Tuning an antibody against PyrR

The target is the bifunctional protein PyrR: MASQILSKQDIGRLLDEIACKVVEQHQDEGTIYVIGIHTRGYPLAKRLAQRLKTLGKSVKIGALDITFYRDDLTMIDKKPVVKASKISPEIDDKVVLLVDDVIFTGRTVRAALCEIMDYGRPKRIELAVLIDRGGREVPIEATYVGKKVEVGRDYIVDVKLTEVDGTDGVWIFKRS

The starting antibody Fv is: VH: EVQLVESGGGLVKPGGSLKLSCAASGFRFRKYEMSWVRQTPEKRLEWVAMISHNGGNTYYPDSVKGRFTISRDNAKNTLYLQMSSLRSEDTAMYYCARNAAMQTFDYWGQGTLVTVSA VL: DIQMTQSPASQSASLGESVTITCLASQTILYDLAWYQQKPGKSPQLLIYAADDLEDGVPSRFSGSGSGTKFSFKISSLQAEDFVSYYCQQSFGNTLTFGGGTKLEIK

Backbone model:
Amino acid sequence: MASQILSKQDIGRLLDEIACKVVEQHQDEGTIYVIGIHTRGYPLAKRLAQRLKTLGKSVKIGALDITFYRDDLTMIDKKPVVKASKISPEIDDKVVLLVDDVIFTGRTVRAALCEIMDYGRPKRIELAVLIDRGGREVPIEATYVGKKVEVGRDYIVDVKLTEVDGTDGVWIFKRS
Amino acid sequence: EVQLVESGGGLVKPGGSLKLSCAASGFRFRKYEMSWVRQTPEKRLEWVAMISHNGGNTYYPDSVKGRFTISRDNAKNTLYLQMSSLRSEDTAMYYCARNAAMQTFDYWGQGTLVTVSA
Amino acid sequence: DIQMTQSPASQSASLGESVTITCLASQTILYDLAWYQQKPGKSPQLLIYAADDLEDGVPSRFSGSGSGTKFSFKISSLQAEDFVSYYCQQSFGNTLTFGGGTKLEIK
Repeated sequence: MASQILSKQDIGRLLDEIACKVVEQHQDEGTIYVIGIHTRGYPLAKRLAQRLKTLGKSVKIGALDITFYRDDLTMIDKKPVVKASKISPEIDDKVVLLVDDVIFTGRTVRAALCEIMDYGRPKRIELAVLIDRGGREVPIEATYVGKKVEVGRDYIVDVKLTEVDGTDGVWIFKRS
Repeated sequence: EVQLVESGGGLVKPGGSLKLSCAASGFRFRKYEMSWVRQTPEKRLEWVAMISHNGGNTYYPDSVKGRFTISRDNAKNTLYLQMSSLRSEDTAMYYCARNAAMQTFDYWGQGTLVTVSA
Repeated sequence: DIQMTQSPASQSASLGESVTITCLASQTILYDLAWYQQKPGKSPQLLIYAADDLEDGVPSRFSGSGSGTKFSFKISSLQAEDFVSYYCQQSFGNTLTFGGGTKLEIK
């Protein structure tokens, strides 16, 4: 049985709260680079970017696909596939807000940080997540968290977003 | 101000070769991915090559793969396109383009015309 | 490759009217779509990226919308300089492909 922990309305409220904190933290910055981690961090990044614009910020949107570096090659053609980056190279001395749906072990975020740093030297890289589920395997934490939950490795935190899944919500259920 | 100036276009026979150049100024060229995009006489736009900022990765559509080679010299702020085995369908205006966020093209040169005709 | 079907190929309209141009992708491209304007004798100019984000300096009468496979580009309150050609471009796949273009003509 899946247990719903966030409604569509809850997701909207949490994104509003995160946007307010980002603006409060960066009142002196003209432009914020908002970069979503595929797949579901990208729609969240676009929603958050719209909120930041409404609050008076200039925003540059980007996206990262880090699946190229997974050990599980069944998701990737056995021939090497090298994609060009989808982030702006103008990130030197800028604030970069990295966005993902869930932080778990922190390994996905570590890979994203490495990729960003290959392109430049941002002033800061901050991380916003909708859900922090605990279970870190590296010393990485989000700067902005929508909701913290502590669940064991036997559980799935399932974020659904209208743009990808046709509905908004967050569920927790035990891995079968 | 960002400027991209192409050169090296001309008339060439089928099977021939041609090397295009693009001189870049007004930005930190070595930080940007760069592309060649062509526009056919029918006004269709076609991306034909992309190169990473350090030159380590190159990308091509199947229509030109094996015949076109994109390269760059970051010390000279210059982008190149080596074209070989040219065909009549390669006739187009060739634009040097700077890649921007989400693999868009935010600055384009004026273009250089390549005509492949017997 | 991801094919982009842009429609209409041409469109007539009067000053002050609004027009909408559509691009359909052969598979989902999420938000990875851009819109360009091309004036006669000039190279294309980027107007919109990521489906709905205006490039700096682009007038607010230009807008984009859509996600997945269907995308729209709208010009509100047409100005004389807007009667030129427009192209969409996807960047989701391993290749970059453009729509066939739309020529906007004044009535």

The site spans a helical face around Y42 and K46, strand residues near I61 and K86, and the neighboring S88 to D92 stretch. Antibody residues carry HC (heavy chain) or LC (light chain) and are numbered sequentially along each chain; all others belong to the target. Structures and binding effects are model predictions, so experiments might show something different. Each trial mutates the best design so far, called the reference.

What do HC N57Y and LC D32E do? HC N57 has no steady contact, while LC D32 hydrogen-bonds to Y42 and forms a salt bridge with K86. Predicted affinity holds about level, and the start remains the reference. The tyrosine reaches V82, and the glutamate keeps the bridge but only rests against Y42, so gains and losses may cancel.

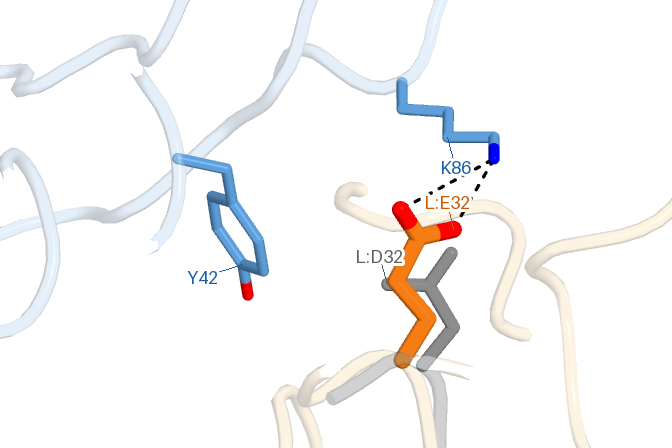
LC D32E near Y42 and K86, with the old side chain gray, the new one orange and target residues blue. The close-ups each come from a single predicted structure, whose polar contacts are dashed; the text counts only contacts that most of the models share.

How do HC R28N and HC A101Q fare? HC R28 pairs with D92, and HC A101, in CDR-H3, touches S88. Predicted affinity is essentially unchanged, and neither is kept. The glutamine hydrogen-bonds to the backbones of I61 and S88, perhaps offsetting the lost salt bridge.

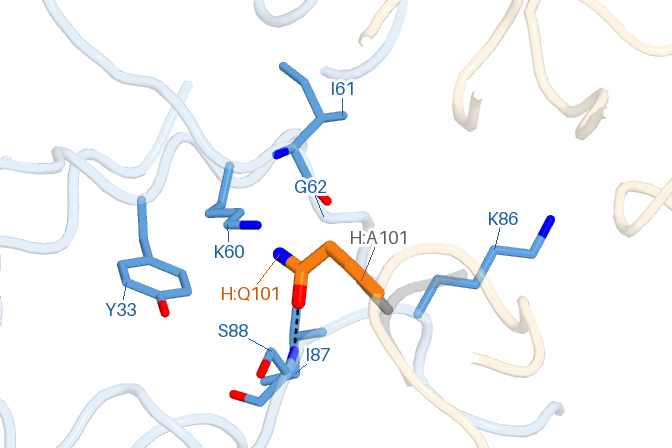
HC A101Q with I61, I87 and S88.

What comes of HC H53L with LC D53F? The histidine has no steady partner, and the aspartate, in CDR-L2, bridges to K46 and K53. Predicted affinity rises, making this the reference. The leucine meets D118 and Y119, while the phenylalanine lies against K46, A49, K53, V59 and I61. Burying nonpolar surface, lysine stems included, plausibly outweighs the salt bridges, though either mutation could be responsible.

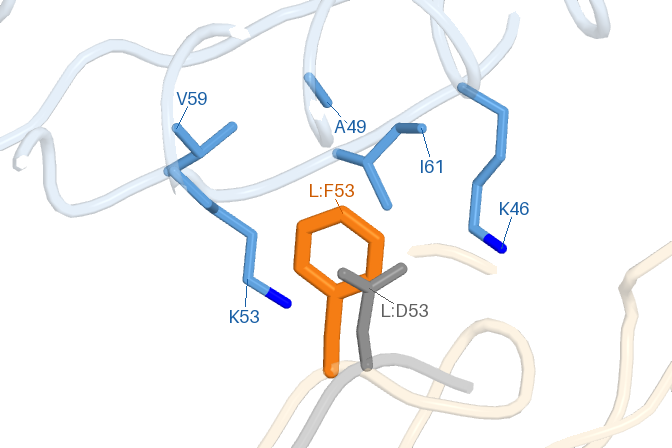
LC D53F with K46, A49, K53, V59 and I61.

And HC E33D with HC A101F? HC E33 now hydrogen-bonds to Y119, and HC A101 touches only S88. Predicted affinity increases, and both carry forward. The aspartate keeps its hydrogen bond and sits snugly against Y119. The phenylalanine settles among Y33, I35, I61, G62, I87, E90 and I91, suggesting a largely hydrophobic pocket that alanine leaves empty, although its effect is not isolated.

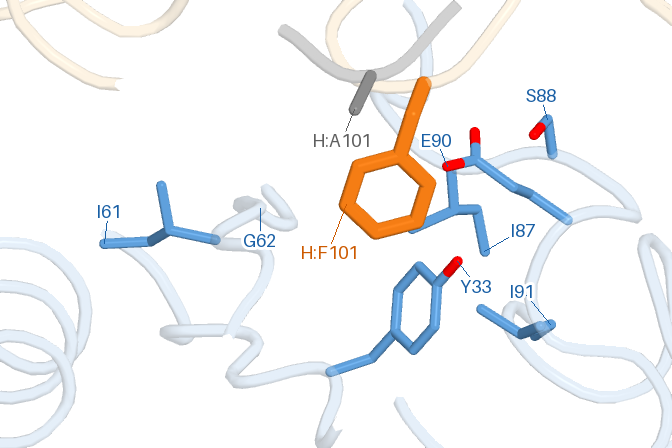
HC A101F with Y33, I61, I87 and I91.

What happens with HC Y32R and LC F53Y? HC Y32 rests on P89, and LC F53 covers K46, A49, K53 and I61. This variant is less likely to bind, by the model, and is dropped. The arginine still meets P89, but the tyrosine exchanges A49 and K53 for V59, and HC F101 loses I35 and E90. Looser pocket packing may explain the decline.

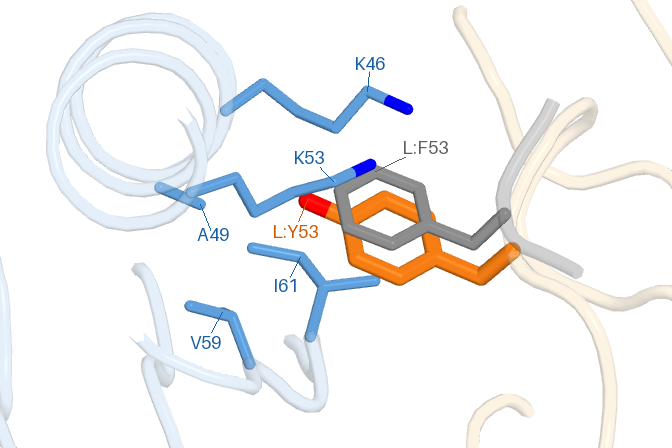
LC F53Y with K46, A49, K53, V59 and I61.

What about LC D32W with LC A50G? LC D32 bonds to Y42 and K86, and the backbone of LC A50 hydrogen-bonds to K46. Predicted affinity falls sharply, so the reference stays. Tryptophan touches A63 and K86 but cannot pair with the lysine's charge, and glycine only grazes Y42. The lost polar bonds probably matter, as may HC F101 slipping from I35 and I91.

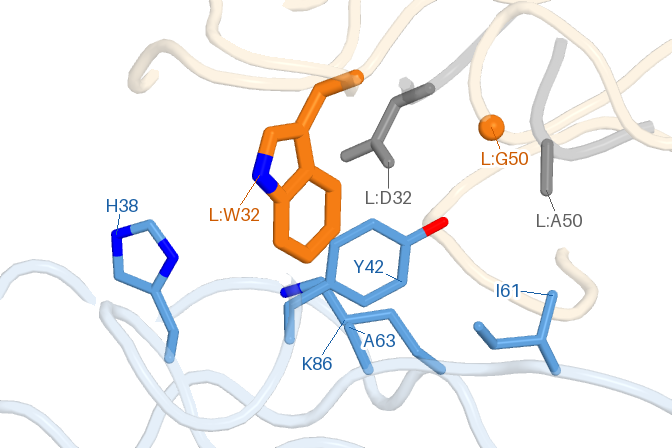
LC D32W and LC A50G with Y42, A63 and K86.

How does LC F53Y behave alongside LC F92N? LC F53 lies on the patch between K46 and I61, while LC F92 just brushes K86. Predicted affinity hardly moves, and neither is adopted. The tyrosine meets K53, K60 and I61, and the asparagine remains peripheral. Either ring seems acceptable here, which points tentatively to HC Y32R as the earlier liability.

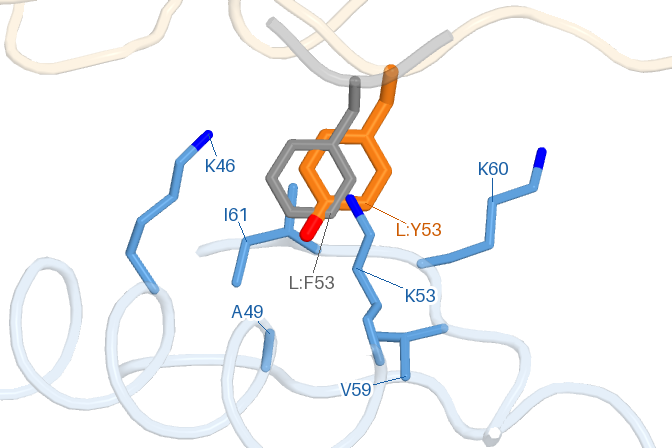
LC F53Y with K53, K60 and I61.

What follows from LC L30P and LC S91R? The leucine skims H38, Y42 and V164, and the serine's backbone hydrogen-bonds to K86. Predicted affinity decreases steeply, and both are discarded. Proline only grazes H38, arginine finds no steady partner, and LC D32 loses its bond to Y42. Proline may distort CDR-L1, and a positive charge probably sits poorly beside K86.

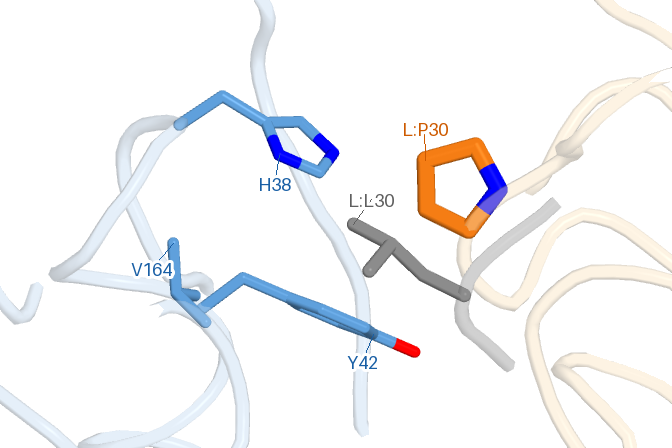
LC L30P with H38, Y42 and V164.

Where do HC Y32M and LC Y49M lead? HC Y32 touches P89, while framework residue LC Y49 lies against K60 and I61 and hydrogen-bonds to the I61 backbone. The design is far less likely to bind, by the model, and is set aside. The HC methionine leaves P89, and HC D33 loses Y119. The LC methionine touches I61 without the hydrogen bond, so the cost could arise on either chain.

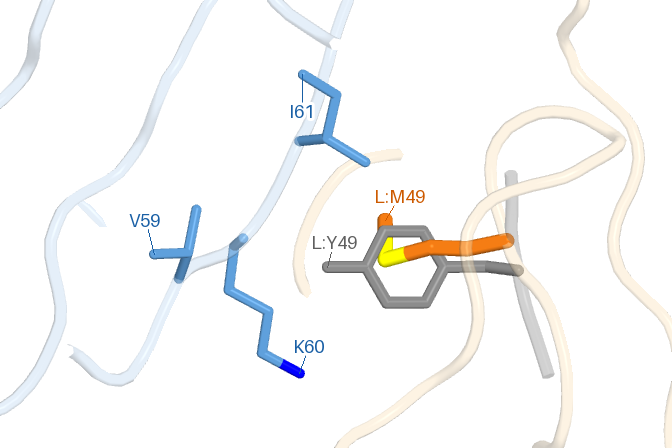
LC Y49M with K60 and I61.

What is the effect of HC F101Y with LC A51S? HC F101 fills the pocket, and LC A51 has only glancing contact with K46. Predicted affinity falls, leaving the reference in place. The serine is similarly marginal, but the tyrosine touches only K60 and S88. The pocket likely resists burying a hydroxyl.

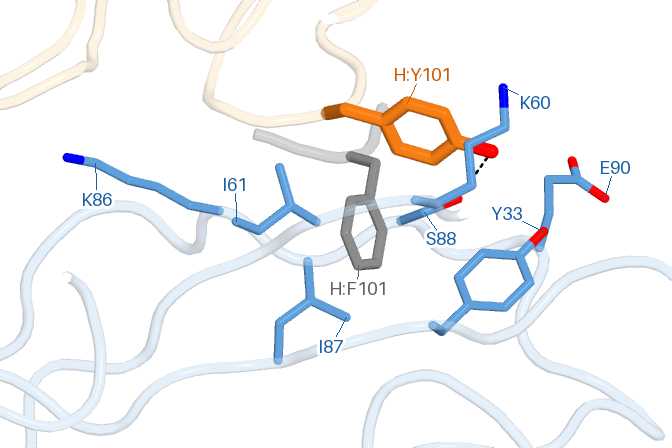
HC F101Y with Y33, K60, I61, I87 and S88.

How about HC Y32F and HC Y59N? These tyrosines rest on P89 and A84, respectively. Predicted affinity decreases, and neither is retained. Phenylalanine preserves the P89 contact, whereas asparagine loses hold of the target. That loss may contribute, along with HC D106 coming near the like-charged E90.

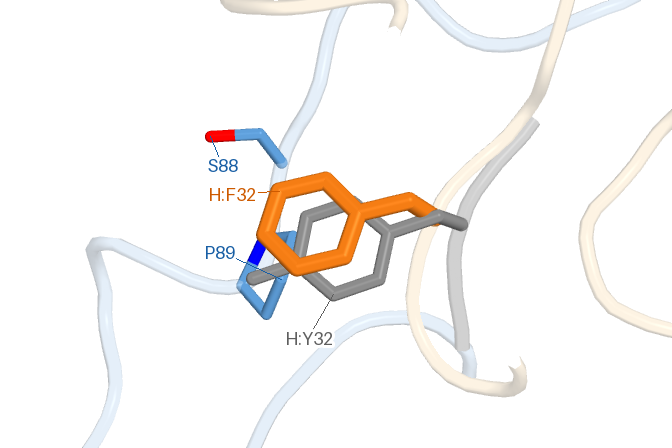
HC Y32F with S88 and P89.

What do HC M102D and LC D52Q bring? The methionine lies against G62 and K86, pairing backbone to backbone with the latter, and the aspartate bridges to K46. Predicted affinity falls a long way, and the pair is rejected. The model cannot place the antibody reliably, so new contacts are unknown. Burying a charge and removing a salt bridge are both plausible causes.

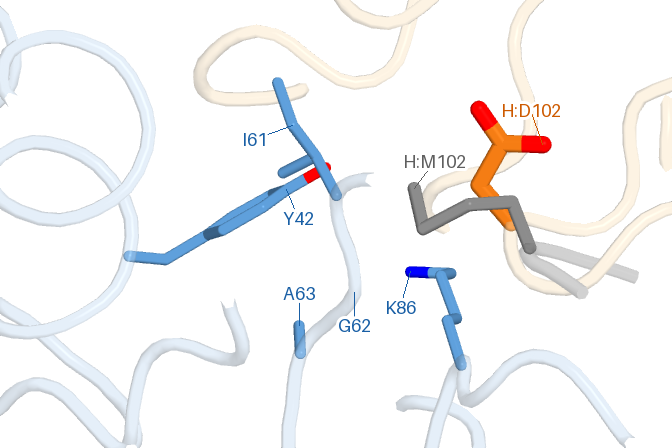
HC M102D with Y42, G62, A63 and K86.

What happens when HC Y32M accompanies HC Q103W? HC Y32 sits on P89, and HC Q103 touches K86 and hydrogen-bonds to the S85 backbone. Predicted affinity rises, giving a new reference. Methionine holds P89, while tryptophan keeps the glutamine's contacts and adds A84. Its ring offers both a hydrogen-bond donor and a broad surface, a likely but unisolated source of the gain. Methionine's acceptability here also casts suspicion on LC Y49M in their joint trial.

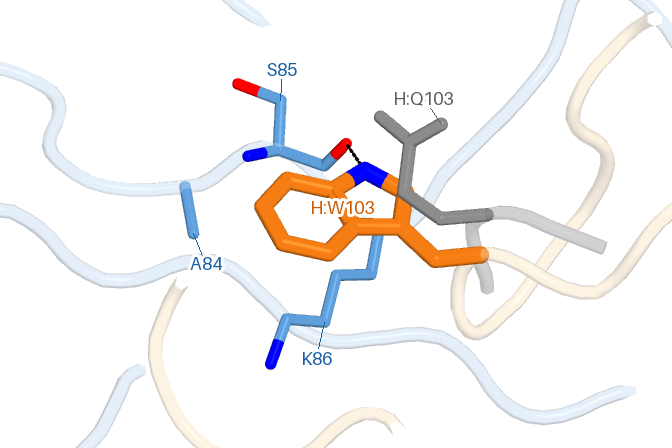
HC Q103W with A84, S85 and K86.

How do LC Y49I and LC S91D turn out? The tyrosine contacts K60 and bonds to the I61 backbone, and the serine's backbone bonds to K86. Predicted affinity decreases, so the reference stands. Aspartate keeps its bond and adds a salt bridge to K86, but isoleucine scarcely reaches I61. As with methionine, losing the tyrosine's ring and hydroxyl looks costly.

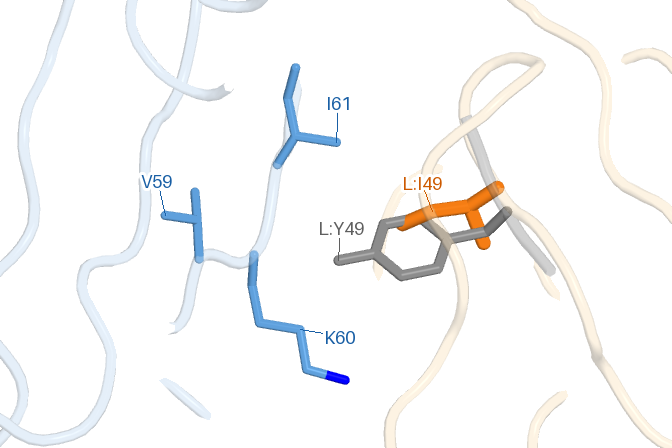
LC Y49I with K60 and I61.

What results from HC N57Y with LC Y31Q? HC N57 brushes V82, while LC Y31 lies against K46 and E163 and hydrogen-bonds to the latter. By the model, this design is much less likely to bind, and it is not kept. The new tyrosine bonds to the V82 backbone, and the glutamine bonds to K46 but loses E163. Since HC N57Y appears in an earlier neutral pair, LC Y31Q is the likelier cause.

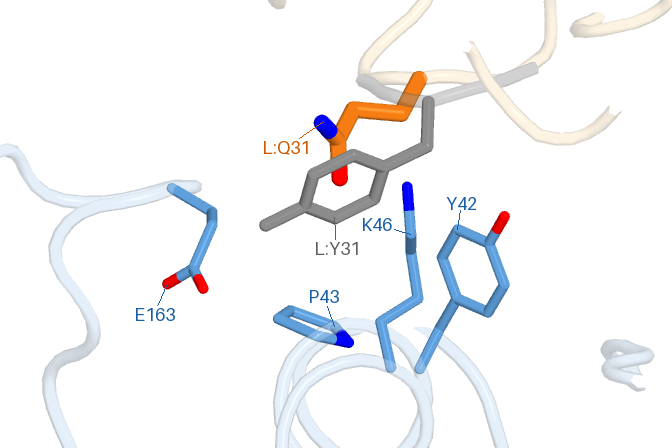
LC Y31Q with K46 and E163.

What do HC A100L and LC L30E change? The alanine skims I87 and S88, and LC L30 now nestles against Y42, E163 and V164. Predicted affinity falls markedly, and both are left out. The new leucine gains little contact, the glutamate turns to pair with K83, and HC D33 loses Y119. That salt bridge may be poor compensation for the lost packing.

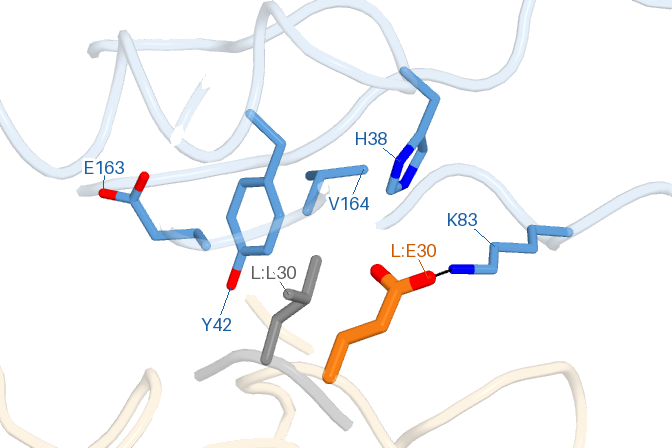
LC L30E with Y42, K83, E163 and V164.

The best design carries HC Y32M, HC E33D, HC H53L, HC A101F, HC Q103W and LC D53F. Its predicted affinity is far above the start's, and its interface is modelled with confidence: VH: EVQLVESGGGLVKPGGSLKLSCAASGFRFRKMDMSWVRQTPEKRLEWVAMISLNGGNTYYPDSVKGRFTISRDNAKNTLYLQMSSLRSEDTAMYYCARNAFMWTFDYWGQGTLVTVSA VL: DIQMTQSPASQSASLGESVTITCLASQTILYDLAWYQQKPGKSPQLLIYAADFLEDGVPSRFSGSGSGTKFSFKISSLQAEDFVSYYCQQSFGNTLTFGGGTKLEIK

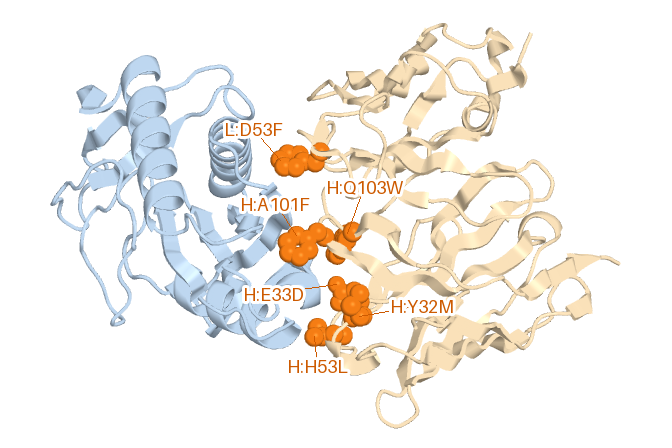
The final complex, with the target pale blue, the antibody pale orange and side chains that differ from the start as orange spheres.

What does this target want from a binder? Mutations came in pairs, so individual preferences are inferences. The predictions favor a hydrophobic CDR-H3: phenylalanine at HC 101 in the pocket around I35, I61 and I91, methionine at HC 102 over G62, and tryptophan at HC 103 along A84 to K86. They favor an aromatic ring at LC 53, tyrosines at LC 31 and LC 49 that both pack and hydrogen-bond, and leucine at LC 30. Acids at LC 32 and LC 52 suit K86 and K46, while HC D33 and HC L53 hold Y119.

The predictions argue against a hydroxyl at HC 101, a charge at HC 102, arginine at LC 91, proline or glutamate at LC 30, and giving up the acid at LC 32 or the tyrosines at LC 31 and LC 49.